Designing a nanobody against MsrB

The target is the peptide methionine sulfoxide reductase MsrB: MSNDLKNMSESYWKEKLTPEQYQVCRLKGTERPFTGELYYNHKEGTYQCVACGEPLFYSDNKYDSGCGWPSFDDPVNKSNVEFHEDNSHGMHRVEVTCKNCGSHLGHVFDDGPRDTTGQRYCINSVSLKFQPKDQK

The starting nanobody, numbered sequentially along its chain: QVQLVESGGGLVQPGGSLRLSCAASGFTFSDHYMSWVRQAPGEGFEWVSSIDSDGETYDGDSAKGRFTTSRDDAKNTLYLQMSNLQPEDTGVYYCATNDGDEDTNGKISWGQGTQVTVSS

Predicted structure:
């Protein structure tokens, strides 16, 4: 499953994704802060990888960090994401990607809420799609 | 190196006004967005508002119509003008920024906060 999607050409992803989604998910760009639709979303449900549909974060783990990007204190499962060293922009960060398709999601930091995990998954809204909990 | 020091909190009656300040140092203030975030005792953080390097503001639900965020880049100072304060606005108010440039995910730096108490 995941190897098949990770072997797809970039032309496949350019057709599947909008230009903004492609810039973030495949070219590792970052959306402008405060512009992402899901930054403002407070509904209950599941945040899925926009590229492949893999469940990544629950609304229960979303919190208001004030950073301008959707913030989560934990993924649905750490095995659904991958972690990579990122030394770009003169910074040392840990990139978070979707394990299933390899799409760039954002970064994880150790400045999260102390009363939960202490972690902050700072995730581009463009890399996610939202599945509301109460859809029948 | 990043230091953020909030001030201007205090006790105020319902319907009152306060102006919070955040003095910043240790980074190029004019290149960063700045945010206000608050926390009531026993509750999670609530984003109040932000202002980017171009002076554009972004308001959370609690700030709309009542709070005005501004910045003075010459003084490295962020402001929050609060009006028509209600008991629900009680909490510790923090200013925050990230350590990357404005368009880069970075680690958040927070001040120690200033207490706002709205009580009759």
């Amino acid at each position: 499953m995941s190897n098949d999607l990770k072997n797809m050409s970039e032309s496949y992803w350019k057709e599947k994704l909008t230009p903004e989604q492609y810039q973030v998910c495949r070219l590792k760009g970052t959306e402008r802060p405060f512009t992402g639709e899901l930054y403002y979303n407070h509904k209950e449900g599941t945040y899925q990888c926009v590229a492949c549909g893999e469940p990544l974060f629950y609304s229960d783990n979303k919190y208001d960090s004030g950073c301008g990007w959707p913030s989560f204190d934990d993924p649905v499962n750490k095995s659904n994401v991958e972690f990579h060293e990122d030394n770009s922009h003169g910074m040392h960060r840990v990139e978070v990607t979707c394990k299933n398709c390899g799409s760039h999601l954002g970064h994880v930091f150790d400045d999260g809420p102390r009363d939960t995990t202490g972690q902050r998954y700072c995730i581009n809204s463009v890399s996610l799609k939202f599945q509301p909990k109460d859809q029948k | 190196q990043v230091q953020l020091v909030e001030s201007g909190g205090g006790l105020v009656q319902p319907g009152g006004s306060l102006r919070l300040s955040c003095a910043a140092s240790g980074f190029t203030f004019s290149d960063h967005y700045m945010s206000w975030v608050r926390q009531a005792p026993g509750e999670g953080f609530e984003w109040v508002s932000s202002i980017d390097s171009d002076g554009e503001t972004y308001d959370g639900d609690s700030a709309k119509g009542r709070f005005t965020t501004s910045r003075d880049d010459a003084k490295n100072t962020l402001y929050l003008q609060m009006s028509n304060l209600q008991p629900e606005d009680t909490g510790v108010y923090y200013c925050a920024t990230n350590d990357g440039d404005e368009d880069t995910n970075g680690k958040i730096s927070w001040g120690q906060g200033t207490q706002v108490t709205v009580s009759s």

All structures and binding outcomes described here were predicted by computation, not measured.

The first variant put phenylalanine in place of the nanobody's Gly106 and methionine in place of Lys107, both in CDR3, and the calculation strongly disfavored it. Gly106 had made a backbone hydrogen bond to the target's Arg120, while Lys107 had formed a salt bridge with Asp110 and rested against Asp111. Methionine cannot form that bridge, but with no reliable docking arrangement, neither edit could be singled out.

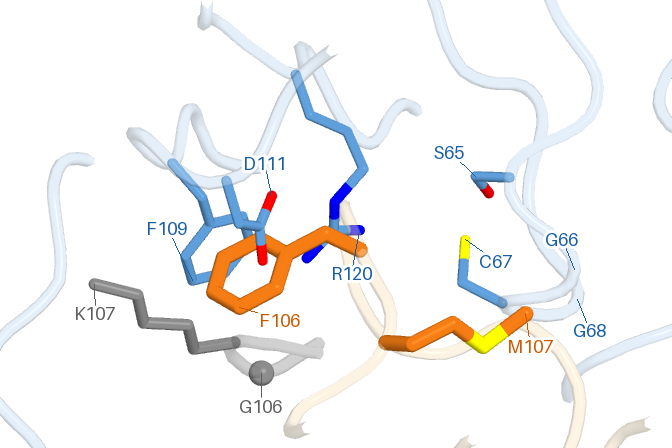
Phe106 and Met107 overlaid on the earlier pose near target Phe109, Asp111 and Arg120, with old side chains gray, new ones orange and the target blue. Each close-up shows one of several predicted models, with close polar atoms joined by dashes; the text counts only contacts that most of the models share.

Aspartate in place of Tyr33 in CDR1, with arginine in place of Lys107, was also heavily disfavored. Tyr33 had lain against the target's Pro33, Phe34 and Cys67 and hydrogen-bonded to the Cys67 backbone. A carboxylate plausibly suited that nonpolar patch poorly, though the variant could not be placed with confidence.

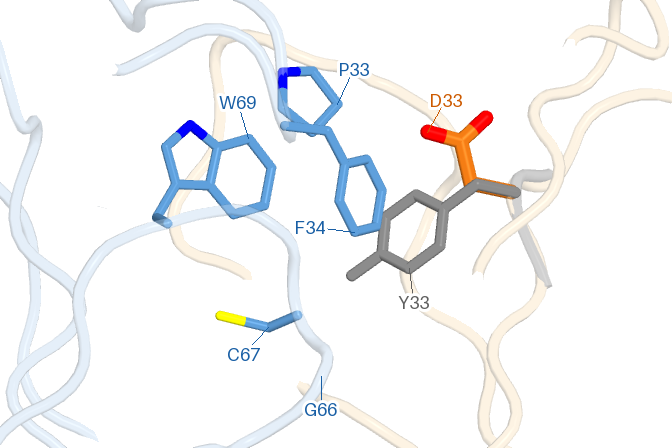
Aspartate in place of Tyr33, overlaid on the earlier pose beside target Pro33, Phe34 and Cys67.

Leucine in place of Asn105 and isoleucine in place of Gly106 fared far worse than the starting design. Asn105 had hydrogen-bonded to the target's His107 and, through its backbone, to Arg93, while touching Phe109 and Cys122. Leucine has no polar side-chain group, and isoleucine restricts the backbone. Either might have mattered, but no dependable pose emerged.

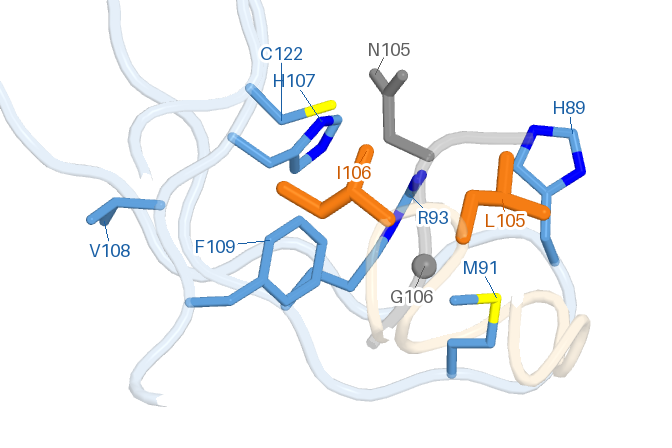
Leu105 and Ile106 overlaid on the earlier pose near target Arg93, His107, Phe109 and Cys122.

The calculation favored aspartate in place of Thr104 together with arginine in place of Lys107, and this became the best design so far. Asp104 kept threonine's contact with the target's His89 and added Met91. Arg107 preserved the salt bridge to Asp110 and lay against Phe109 instead of Asp111. A flat guanidinium can serve both a carboxylate and an aromatic ring, which may have helped, although the gain belonged to the pair.

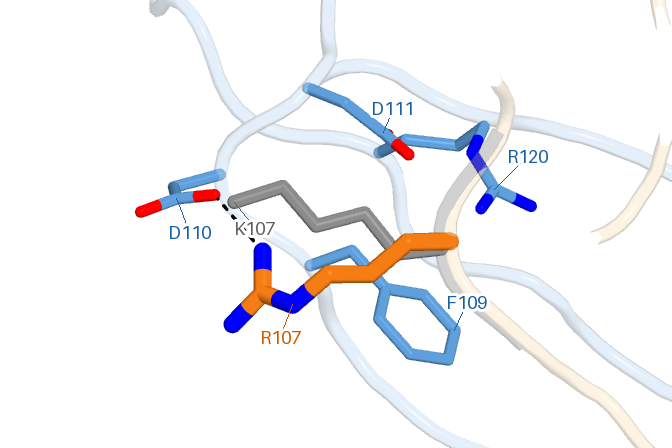
Arginine in place of Lys107, with target Phe109, Asp110 and Asp111.

Glutamine in place of Asp52 in CDR2, with tyrosine in place of Asp104, was disfavored. Position 52 only grazed the target before and after, and Tyr104 met the same His89 and Met91. The neighboring Asn105 gained contacts with the target's Trp69 and Arg93 but lost its packing against His107 and Phe109, so the bulky ring may have unsettled the loop.

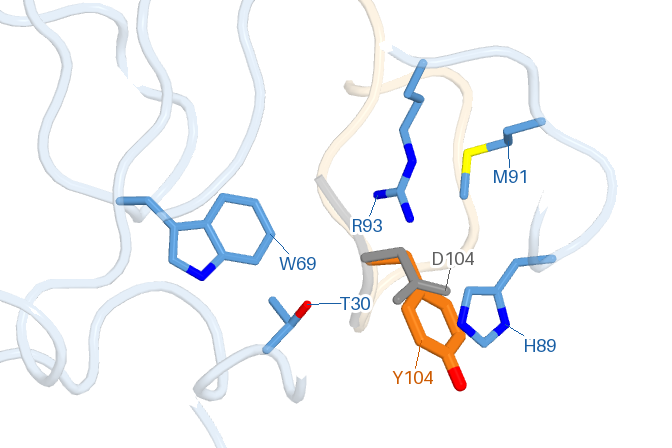
Tyrosine in place of Asp104, with target His89, Met91 and Arg93.

Aspartate in place of Glu102 in CDR3 was strongly disfavored. Both side chains merely brushed the target's Pro33 and Trp69, and the nanobody's Asp104 even gained a hydrogen bond to His89. The contacts did not explain so large a loss.

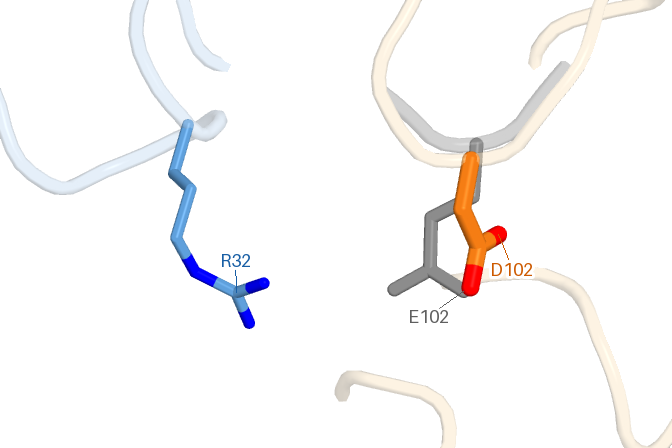
Aspartate in place of Glu102, near target Arg32.

Threonine in place of Tyr33, combined with leucine in place of Asn98 in CDR3, was favored and became the best design so far. Thr33 retained only the target's Phe34, giving up tyrosine's contacts with Pro33, Cys67 and Trp69. Leu98 settled against Cys67 and Trp69, where asparagine had hardly reached. The leucine seemed to take over part of the ring's nonpolar surface, though neither edit was tested alone.

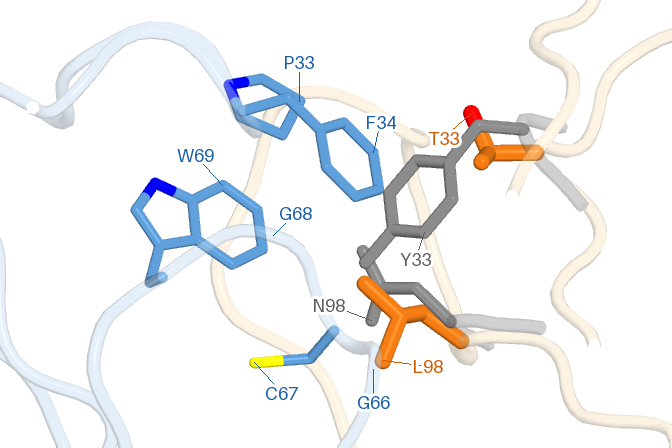
Thr33 and Leu98 beside target Pro33, Phe34, Cys67 and Trp69.

Glutamine in place of Asn105 was favored by the calculation and was carried forward. It kept the hydrogen bonds to the target's Arg93 and His107 and the contact with Cys122. Although it no longer packed against Phe109 or His107, it added hydrogen bonds to Asn124 and the His107 backbone and nestled against Thr30 and Trp69. The extra methylene apparently carried the amide within reach of more partners.

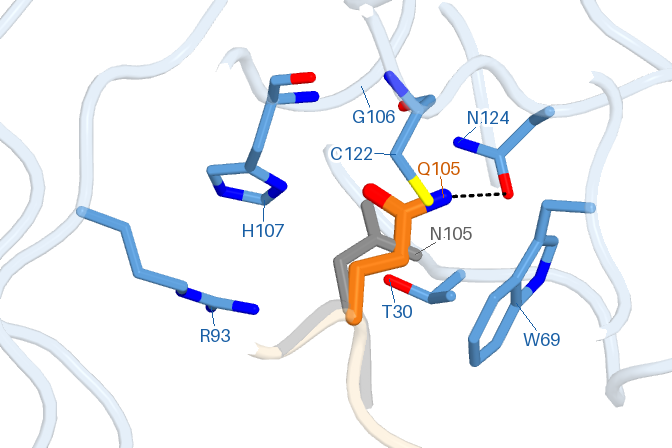
Glutamine in place of Asn105, among target Thr30, Trp69, His107, Cys122 and Asn124.

Alanine in place of Glu102 was disfavored relative to that design. Glutamate's faint contact disappeared and other CDR3 contacts shifted: Leu98 lost the target's Cys67, and Asp104 left His89 and formed a salt bridge with Arg93. Since aspartate had also done poorly, glutamate may help shape the loop, though the contacts could not establish this.

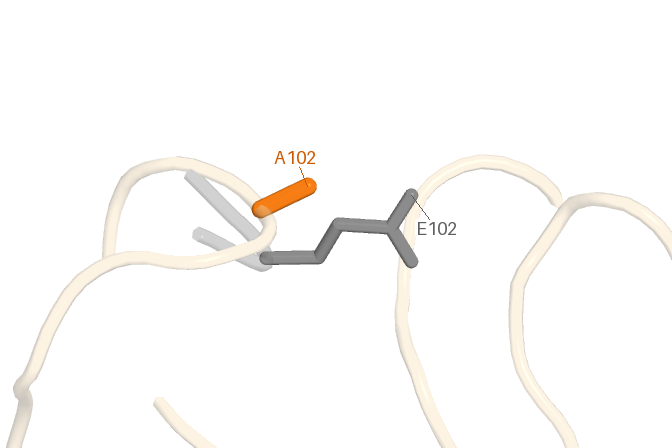
Alanine in place of Glu102, with no target residue close enough to draw.

With tyrosine in place of Asp103 in CDR3, the calculation was essentially indifferent, and the edit was not kept. Aspartate's salt bridge to the target's Arg32 gave way to a hydrogen bond and packing against Arg32 and Pro33, apparently an even exchange.

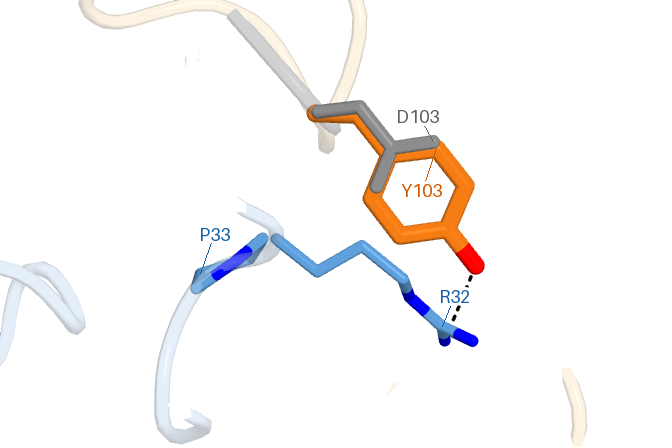
Tyrosine in place of Asp103, beside target Arg32 and Pro33.

Leucine in place of Ser50 in CDR2 and isoleucine in place of Asp103 were together heavily disfavored. Ile103 lost the bridge to the target's Arg32 and only skimmed Thr30. Leu50 added Pro33 to serine's contact with Phe34, but the nanobody's Thr33 lost Phe34 and its Ser35 lost a hydrogen bond to the Gly66 backbone. Crowding around Phe34, the abandoned Arg32, or both could have been responsible.

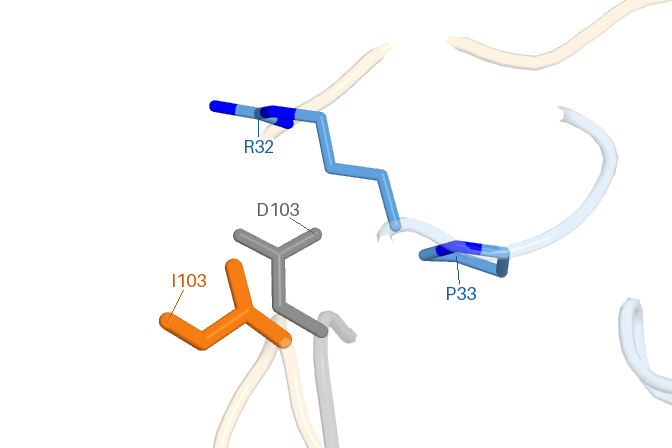
Isoleucine in place of Asp103, near target Arg32 and Pro33.

The calculation strongly disfavored methionine in place of Asp104 with glycine in place of Gln105. Met104 left the target's His89 and Met91 and occupied much of glutamine's former site, against Thr30, Trp69, His107, Cys122 and Asn124. Gly105 made only glancing contact, and Asp103 traded Arg32 for Arg93. Filling the site without the amide's hydrogen bonds seemed insufficient.

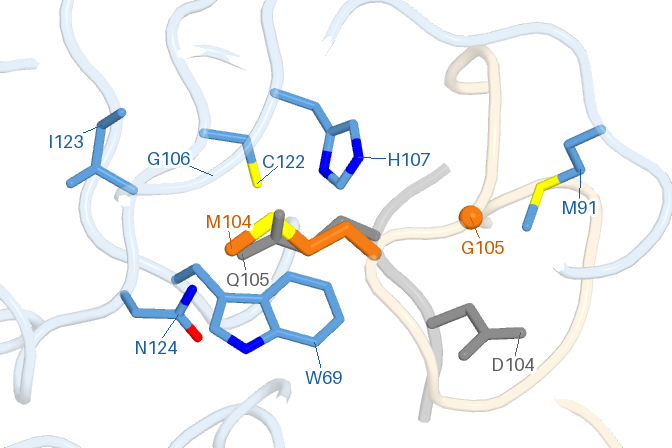
Met104 and Gly105, with target Trp69, His107, Cys122 and Asn124.

Glycine in place of Gln105, on its own, was also strongly disfavored. The hydrogen bonds to the target's Arg93, His107 and Asn124 vanished along with the close packing, and Asp104 slipped off Met91. This edit alone was thus enough for a large predicted loss.

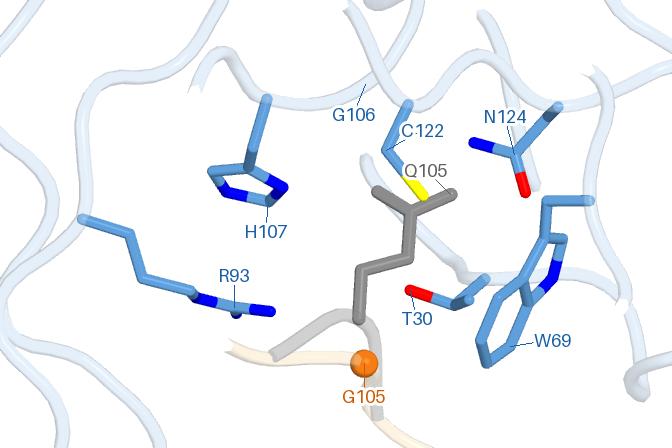
Glycine in place of Gln105, near target Trp69, Arg93, His107 and Asn124.

Threonine in place of Asp104 and valine in place of Gln105 made a disfavored variant. Thr104 still touched the target's His89 and Met91. Val105 held the backbone bond to Arg93 and sat against Trp69, Phe109 and Cys122, but could not hydrogen-bond to His107 or Asn124. That was the likelier cost, with the retained contacts perhaps making it milder than with glycine.

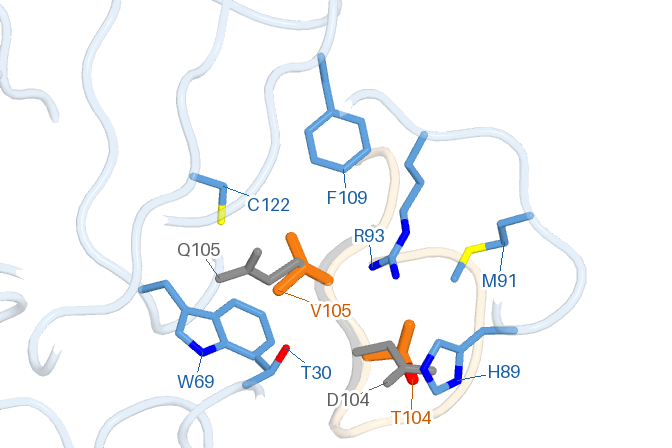
Thr104 and Val105, with target Trp69, His89, Met91, Phe109 and Cys122.

Tryptophan in place of Asp103 with tyrosine in place of Gly106 was neither favored nor disfavored, and was not kept. Trp103 exchanged the salt bridge for packing against the target's Arg32 and Pro33. Tyr106 preserved the backbone bond to Arg120 and reached Met91 and Arg93, while Asp104 moved from His89 and Met91 to Thr30 and Arg93. Glycine was therefore not indispensable at 106 in this setting.

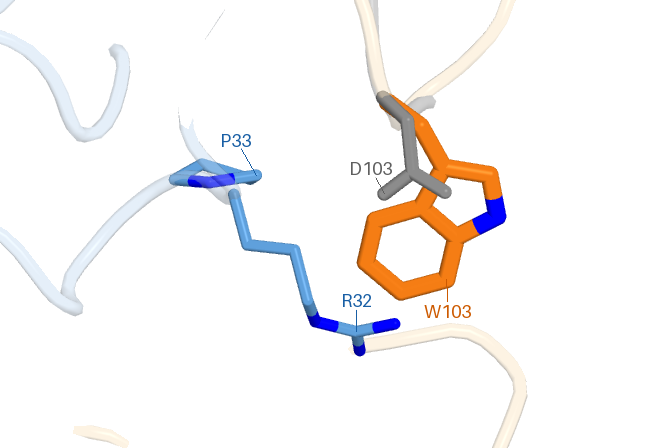
Tryptophan in place of Asp103, beside target Arg32 and Pro33.

The best design overall carried Thr33, Leu98, Asp104, Gln105 and Arg107. The calculation favored it far above the start and modelled its interface with confidence.

Its sequence: QVQLVESGGGLVQPGGSLRLSCAASGFTFSDHTMSWVRQAPGEGFEWVSSIDSDGETYDGDSAKGRFTTSRDDAKNTLYLQMSNLQPEDTGVYYCATLDGDEDDQGRISWGQGTQVTVSS

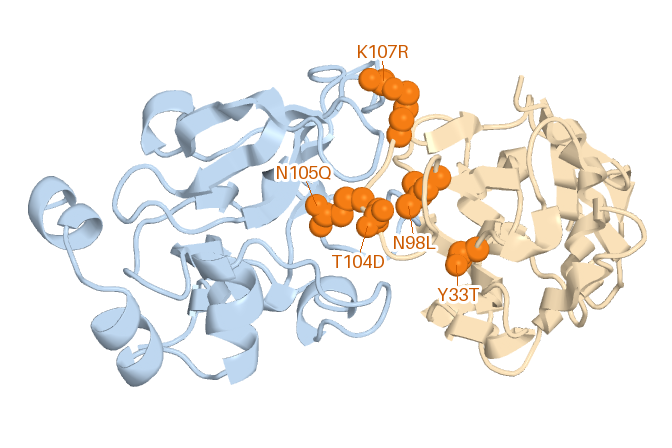
The final complex, with the target pale blue, the nanobody pale orange and the changed side chains as orange spheres.

Against MsrB, the predictions favor a CDR3 anchored by glutamine at 105, long enough to hydrogen-bond to the target's His107 and Asn124 while lying against Trp69 and Cys122. They favor aspartate at 104 paired with arginine at 107, which supplies a positive charge for the target's Asp110, and small Thr33 paired with nonpolar Leu98 across Phe34, Cys67 and Trp69. Around these, the nanobody's 106 and 108 make backbone bonds to Arg120 and Asp111, Ser35 bonds to the Gly66 backbone, framework Phe45 meets Tyr63, and Trp47, Ser50 and Tyr58 surround Phe34. Position 103 accepts either aspartate or an aromatic ring against Arg32. The predictions argue against removing the amide at 105 or shortening Glu102, despite its sparse contact. Less certainly, because these came in pairs, they discourage aspartate at 33, leucine at 50, isoleucine at 103, large side chains at 104, phenylalanine or isoleucine at 106, and loss of charge at 107.